# Mutations at the interface of a minibinder and a phage structural protein

The starting design is a helical minibinder of 78 residues that lies across the β-strands of its target, a virion structural protein from an unclassified Caudoviricetes phage. All structures and binding effects described here are computed, and none has been measured.

Target sequence: MATKINRGVMYSGTHGNDATAVGIHAGGCASGDIIEFGKLPPGVGIKRVVVGTDRANASAAAEVAIIKDDGSKVVLLTGADINNKMTSADLMLNDVGFDQPLLQVTVSGGAVSASSKLAVYVEYVTLGTK

Starting design: SAREIFRRIRDEMRQASSREDVSIVMLRFLMLMMESDEANAGRIVEIADEIREHVGNRERLEEKFDQMEEVVREMDSS

The two are predicted to dock like this:
């Protein structure tokens, strides 16, 4: 049974040509659970994503995706190993237009323990900056 | 213990050779710090982003490390 967990905390760095968003989820989750972190600013191009946990979580894997305003899903990273590991991918600048995409992570393969932190990092560029 | 955690992170950052490595180290640092003071997470992410931007500029990096240590010191104060 998949459960949407709206418990992620989003933080943003200093904005310029490059910017970052960081989501941290505590308290663990079951395999199949979806962790909703928050919306990215409109008009961004996504350059890089990192996802992982800080503890042994055997078989746990993650999908990182954004949900656009119309409900459509764009998968940024799939099958990422998060067993005490950070997995990263460089992206071909994914321009989301004027949407404010919702960042989410779906866990599969295994659970994430309650004592673990699950983290997601997104590097993006905003339009119209020097 | 926040100071001790950051001192270890600072050593890892000096060994890191790319923006990619710095980002991963800082994410691990933030994950550890979330247990103690979520209110300062925004400040930590801001300084970490500036550290990432200055990889390869030793003088600027040390300035940003000093700024992070100040935040960490405030977190350890009662």

Binder helix 2 rests Leu27 and Met31 on a patch around target Val50, Met86 and Ala119, while helix 3 runs past target Tyr11, Gly13 and Thr20. Salt bridges join binder Arg19 and Arg52 to target Glu123, and binder Glu35 to target Lys117. All mutations are in the binder, and each mutant is compared with the parent, the best design up to that point.

## 1. Leu27Ile, Met31Leu and Glu50Pro

Binding is evaluated for Leu27Ile, Met31Leu and Glu50Pro, which together are predicted to hurt it. The mutant cannot be placed reliably on the target. In the parent, Leu27 and Met31 both meet target Met86 and Ala119, and differently branched side chains may fit there poorly. Glu50 has no steady contact, but proline could disrupt helix 3.

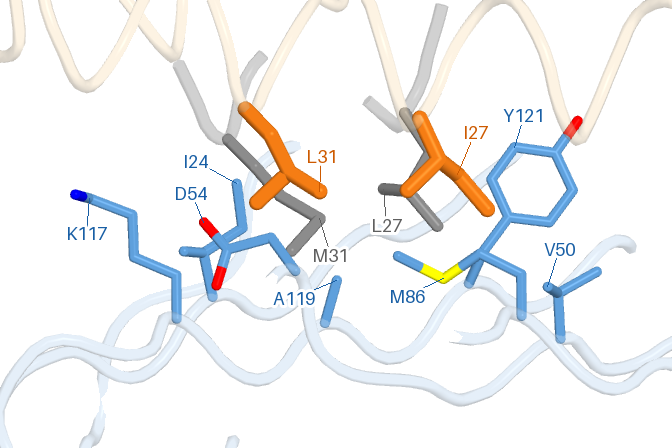
Met31Leu and Leu27Ile near target Val50, Met86 and Ala119, with old side chains gray, new ones orange and target residues blue. Dashes in these pictures mark polar contacts in a single prediction; some don't hold up in repeat predictions, and the text doesn't count them.

## 2. Arg19Ile

The Arg19Ile mutant's predicted affinity is about the same as the parent's. Isoleucine cannot keep the arginine's salt bridges to target Asp18 and Glu123, so these may be dispensable, although the mutant's binding pose is too uncertain to confirm this. The parent is retained.

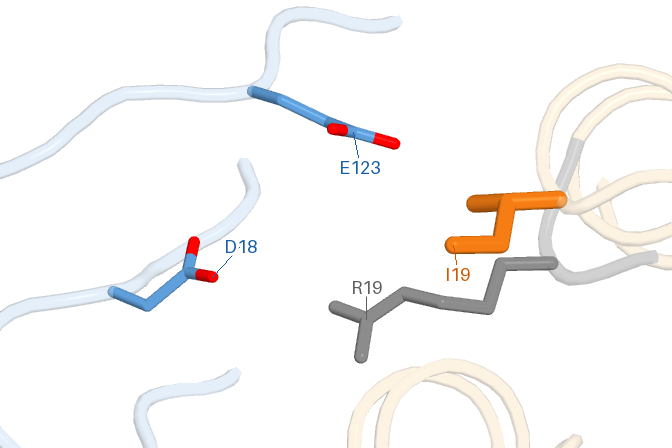
Arg19Ile with target Asp18 and Glu123.

## 3. Ser23Gly and Asp49Lys

Once Ser23Gly and Asp49Lys are introduced, the modelled interaction weakens. No dependable pose emerges. The parent's Ser23 hydrogen-bonds to target Tyr121, and its Asp49 to target Thr20. Glycine may loosen helix 2, or the long, charged lysine may fit badly against target Gly13.

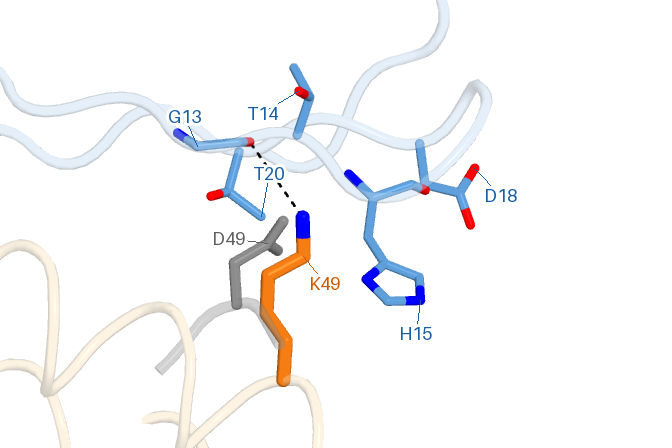
Asp49Lys with target Gly13, Asp18 and Thr20.

## 4. Arg19Lys and Glu53Gln

Carrying Arg19Lys and Glu53Gln, the predicted complex appears more stable than the parent's. Glu53 sits near the like-charged target Asp18, whereas neutral Gln53 hydrogen-bonds to it and lies against target His15. Lys19 gives up the arginine's salt bridges and finds no lasting partner. Relief of repulsion is therefore the likelier explanation, though untested alone. This mutant becomes the parent.

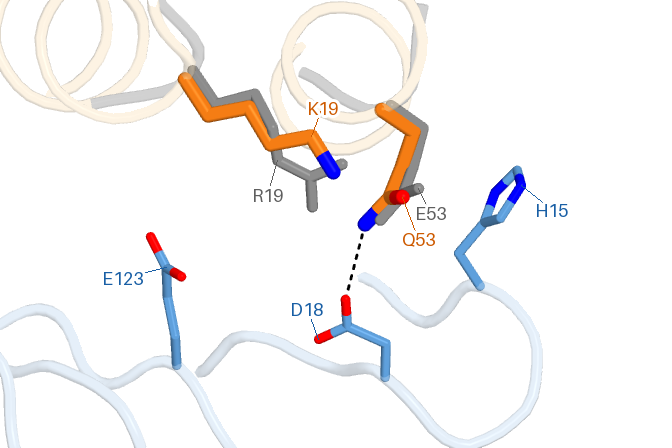
Glu53Gln and Arg19Lys with target His15, Asp18 and Glu123.

## 5. Glu20Arg, Ser23Ala and Asp49Val

Glu20Arg, Ser23Ala and Asp49Val together register a predicted gain in affinity. Arg20 removes a negative charge near target Asp90 and hydrogen-bonds to target Ser88. Ala23 loses the serine's hydrogen bond to target Arg48 but stays against target Tyr121. Val49 covers target Gly13 and Thr14, where an uncharged side chain should be easier to bury than aspartate. Any of these may contribute, and all are carried forward.

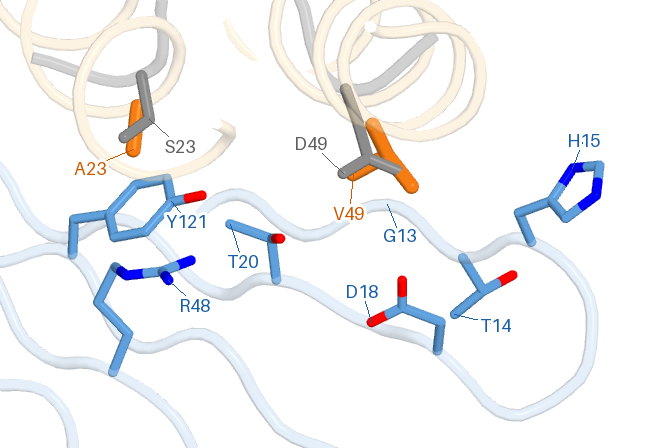
Asp49Val and Ser23Ala with target Gly13, Thr14, Arg48 and Tyr121.

## 6. Met31Leu, Met34Leu and Glu46Phe

Tested together, Met31Leu, Met34Leu and Glu46Phe severely hurt predicted binding. The mutant has no well-defined pose. Leucine may not match the reach of Met31 toward target Thr53 and Asp54, or of Met34 toward target Ile24, and phenylalanine may crowd target Gly13, which Glu46 touches. Met31Leu also occurs in mutant 1, making it suspect, but never appears alone.

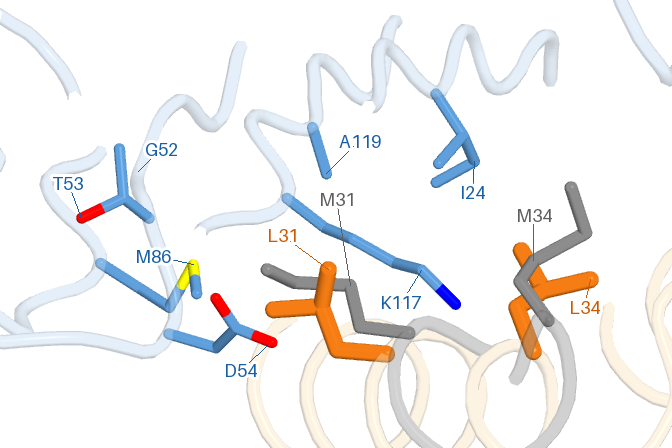
Met31Leu and Met34Leu with target Ile24, Thr53, Asp54 and Lys117.

## 7. Ile24Phe, Glu50Gln and Arg52Tyr

With Ile24Phe, Glu50Gln and Arg52Tyr, computed affinity is lower than the parent's. Tyr52 hydrogen-bonds to target Arg48 and Glu123 but cannot replace the arginine's salt bridges to target Asp18 and Glu123. Gln50 loses the glutamate's hydrogen bond to target His15. Phe24 extends to target Ser88, while binder Leu27 leaves target Ala119. The lost charged interactions plausibly outweigh the new contacts.

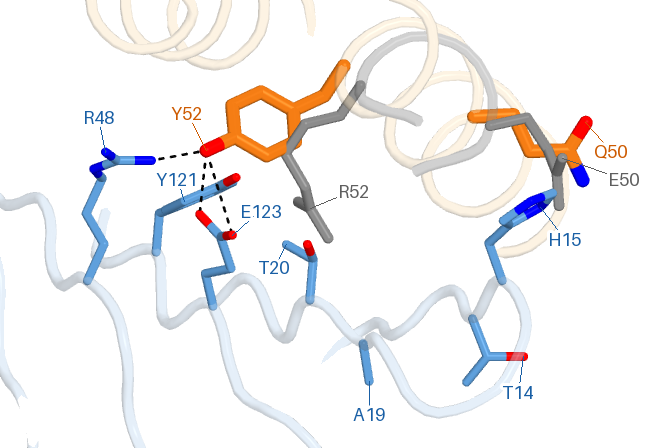
Arg52Tyr and Glu50Gln with target His15, Arg48, Tyr121 and Glu123.

## 8. Arg20Met, Glu38Met and Val45Ile

On introduction of Arg20Met, Glu38Met and Val45Ile, the predicted interaction weakens. Met20 still lies on target Arg48 and Ser88 but forfeits the hydrogen bond to the latter. Met38 meets target Tyr11 more fully than glutamate does, and Ile45 touches the same residues as valine. The missing bond or extra bulk at binder position 45 could be responsible.

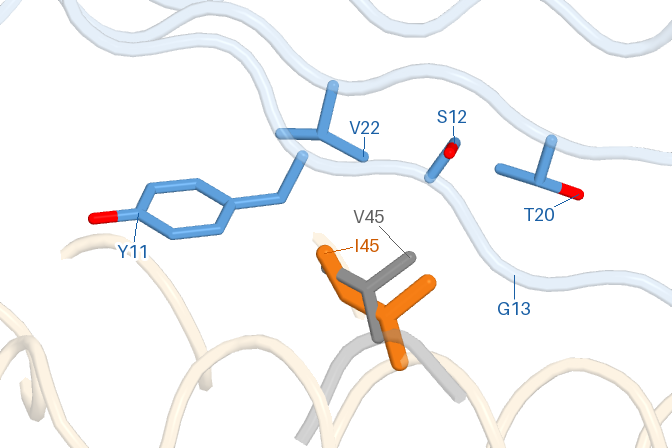
Val45Ile with target Tyr11, Ser12 and Val22.

## 9. Ala23Trp and Ile24Pro

The modelled complex carrying Ala23Trp and Ile24Pro appears less stable than the parent's. Trp23 spreads from target Tyr121 onto Thr20 and Val22, but Pro24 abandons the isoleucine's packing on target Val50 and Met86. Binder Arg20 trades its bond to target Ser88 for a salt bridge with Asp90. Lost packing and a proline within helix 2 may outweigh anything tryptophan adds.

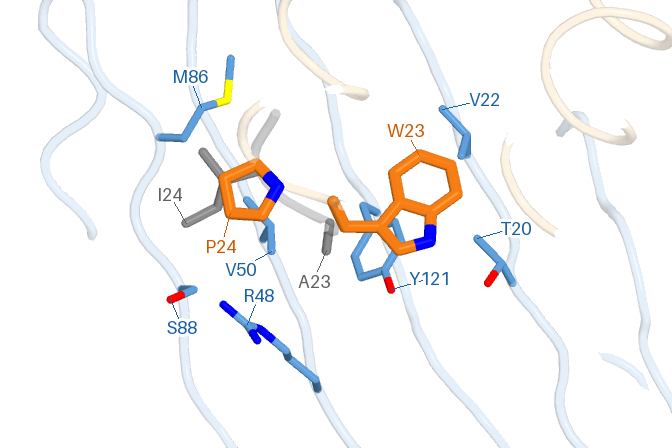
Ala23Trp and Ile24Pro with target Val22, Val50, Met86 and Tyr121.

## 10. Val45Tyr

Val45Tyr registers a predicted loss of affinity. Tyrosine keeps the valine's contacts with target Tyr11, Ser12 and Val22 and adds a hydrogen bond to target Thr20. However, binder Leu27 and Arg28 leave target Met86, and binder Leu30 leaves target Val22. The large ring seems to displace helix 2.

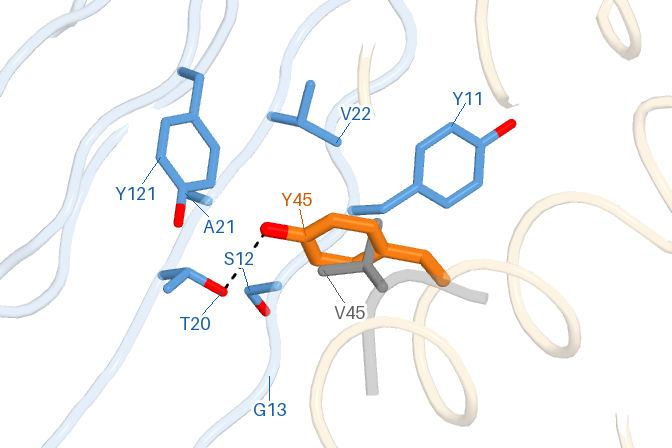
Val45Tyr with target Tyr11, Ser12, Thr20 and Val22.

## 11. Leu30Asn, Glu50Asp and Arg52Ser

In combination, Leu30Asn, Glu50Asp and Arg52Ser greatly hurt predicted binding. No trustworthy pose is found. Serine is too short and lacks the charge for the Arg52 network with target Asp18, Thr20, Tyr121 and Glu123. Asparagine replaces a hydrophobic partner of target Val22, and aspartate may fall short of target His15. Their separate effects are unresolved.

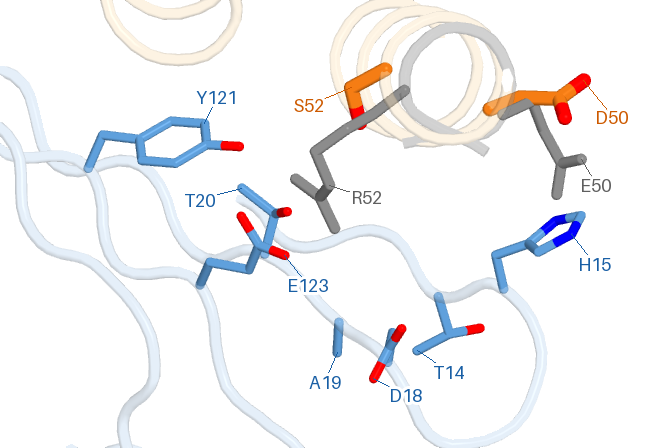
Arg52Ser and Glu50Asp with target His15, Asp18, Tyr121 and Glu123.

## 12. Val45Thr

The Val45Thr mutant's computed affinity roughly matches the parent's. Threonine keeps target Tyr11 and Ser12 but loses Val22, while binder Val49 gains target His15. Since threonine resembles valine in shape, size seems to matter more here than strict hydrophobicity. Val45 stays.

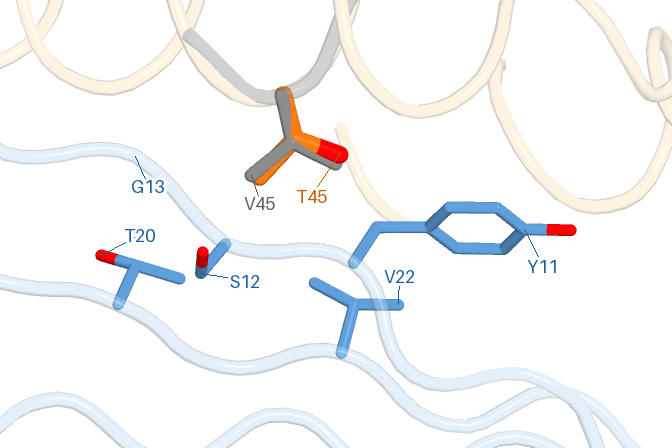
Val45Thr with target Tyr11, Ser12 and Val22.

## 13. Ala41Leu

Once Ala41Leu is introduced, the modelled interaction strengthens. Both residues contact target Tyr11, but leucine probably buries more of the aromatic ring. Binder Met26 also gains target Tyr121, while binder Ile24 and Val45 lose target Val50 and Val22, respectively. Leu41 joins the parent.

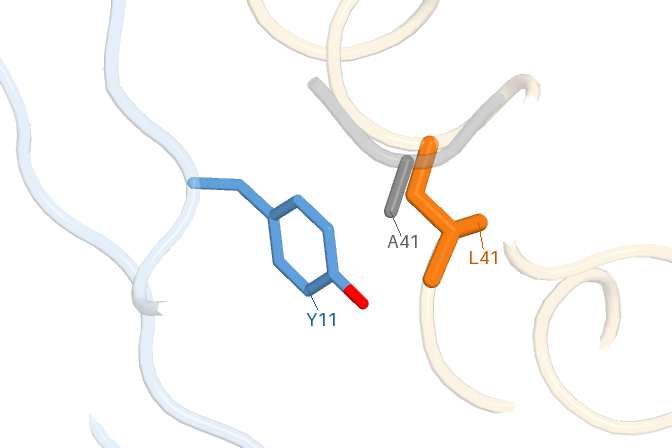
Ala41Leu with target Tyr11.

## 14. Met34Ser and Glu38Pro

Carrying Met34Ser and Glu38Pro, the predicted complex appears more stable than the parent's. In the loop, Ser34 still touches target Ile24 and replaces packing on target Lys117 with a hydrogen bond. Pro38, like glutamate, only grazes target Tyr11, but it sits at the start of helix 3, where proline is often favorable. The contacts lost in mutant 13 return. Both mutations are kept, with the credit undivided.

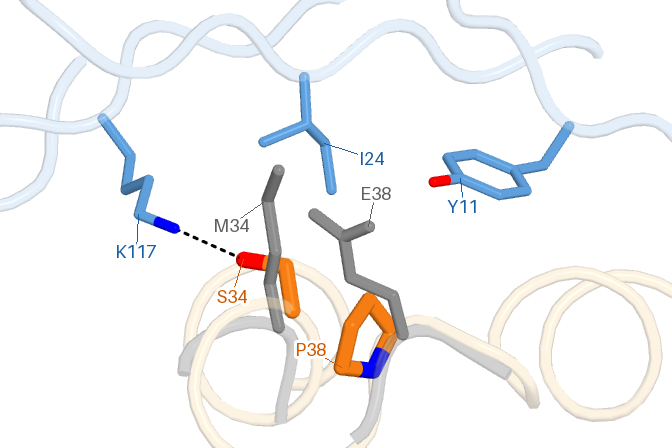
Met34Ser and Glu38Pro with target Tyr11, Ile24 and Lys117.

## 15. Glu46Thr

Glu46Thr registers essentially no change in predicted affinity. Threonine gives up the glutamate's hydrogen bond to the backbone of target Thr14 and only brushes that strand. Binder Val49 shifts from target Thr14 toward Asp18, Ala19 and Thr20, perhaps compensating. The parent keeps Glu46.

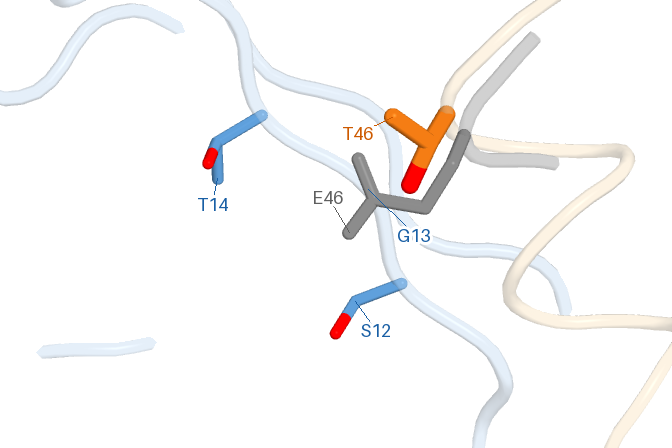
Glu46Thr with target Ser12, Gly13 and Thr14.

## 16. Ala23Ser and Glu46Asn

Binding is evaluated for Ala23Ser and Glu46Asn, which together are predicted to hurt it. Asn46 preserves the glutamate's contacts with target Gly13 and Thr14, and Ser23 adds hydrogen bonds to target Tyr121 and Glu123. These contacts do not explain the loss, although both new residues generally favor helices less than those they replace.

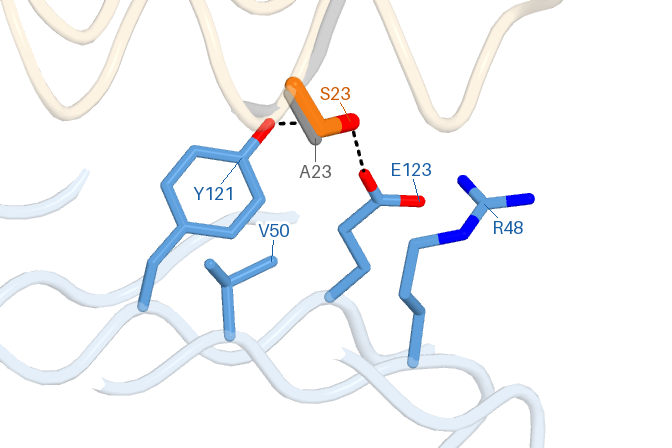
Ala23Ser with target Arg48, Tyr121 and Glu123.

## 17. Gly42Asn

The Gly42Asn mutant's predicted affinity is higher than the parent's. Glycine scarcely reaches the target, whereas asparagine lies against target Tyr11 and hydrogen-bonds to the backbone of target Ser12. Filling this gap apparently outweighs a new approach of binder Arg52 to the like-charged target Lys47. This mutant becomes the parent.

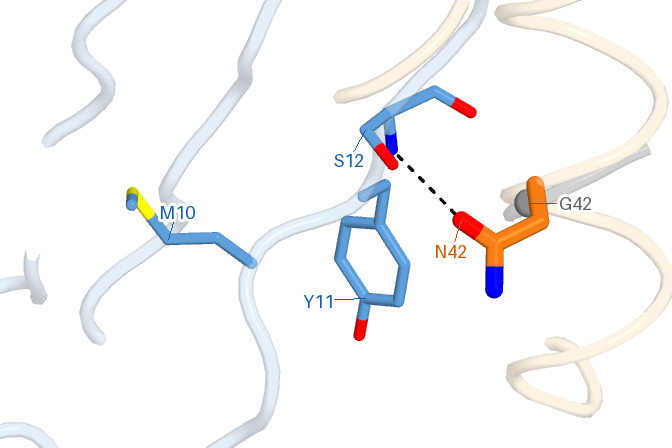
Gly42Asn with target Met10, Tyr11 and Ser12.

## 18. Leu30Met and Arg73Tyr

With Leu30Met and Arg73Tyr, the modelled interaction persists largely unaltered. Met30 keeps target Val22 and adds Tyr11, but binder Glu50 loses its hydrogen bond to target His15, possibly offsetting this. Neither residue at binder position 73, in helix 4, steadily engages the target. Neither mutation is kept.

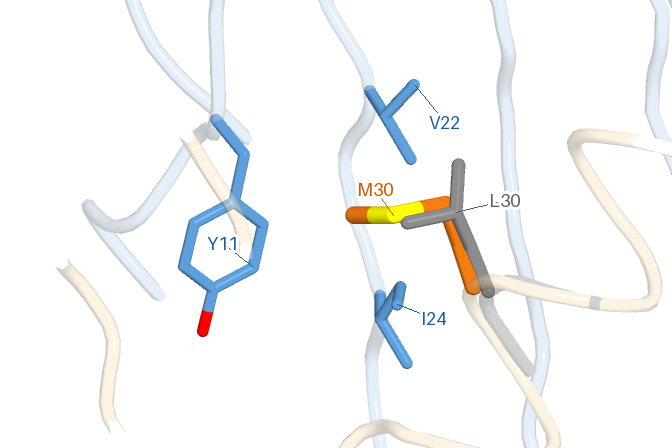
Leu30Met with target Tyr11, Val22 and Ile24.

## 19. Phe29Leu and Ala48Ser

The computed complex carrying Phe29Leu and Ala48Ser appears less stable than the parent's. Neither position has a lasting target contact before or after mutation. Yet binder Val45 leaves target Tyr11, and binder Glu46 and Val49 leave target Gly13, despite some new contacts elsewhere. Altered packing within the binder may reposition helix 3. The parent stands.

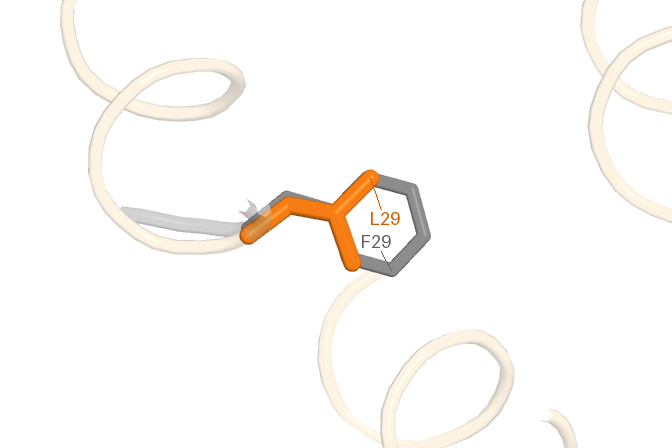
Phe29Leu, with no target residue close enough to be drawn.

## The final design

The best design is mutant 17, which has a confidently modelled interface and is predicted to bind far better than the starting design. It carries Arg19Lys, Glu20Arg, Ser23Ala, Met34Ser, Glu38Pro, Ala41Leu, Gly42Asn, Asp49Val and Glu53Gln.

Final design: SAREIFRRIRDEMRQASSKRDVAIVMLRFLMLMSESDPANLNRIVEIAVEIRQHVGNRERLEEKFDQMEEVVREMDSS

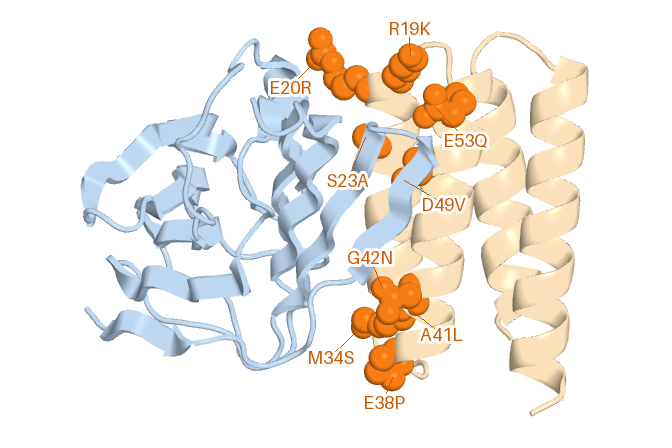
The final complex, with the target pale blue, the binder pale orange and side chains that differ from the start as orange spheres.

## What the target asks of a binder

On helix 2, the predictions favor hydrophobic Ile24, Leu27 and Met31 over the patch around target Val50, Met86 and Ala119, with small Ala23 against target Tyr121 and leucine or methionine at binder position 30 against target Val22. On helix 3, they favor Leu41 and Asn42 at target Tyr11 and Ser12, a compact valine or threonine at binder position 45, and Val49 over target Gly13.

The favored polar partners are binder Arg52 for target Asp18 and Glu123, Gln53 for target Asp18, Glu50 for target His15, Arg20 near target Ser88, and Ser34 and Glu35 for target Lys117. Much of this evidence comes from combined mutations, and the isolated predicted gains are those of Ala41Leu and Gly42Asn.

The models argue against a large ring at binder position 45 and, less directly, against acidic residues facing target Asp18 or Asp90, proline in mid-helix, loss of Arg52 or Met31, and disturbance of the residues behind the interface. An added hydrogen bond does not guarantee better predicted binding, especially when the new side chain disrupts packing elsewhere.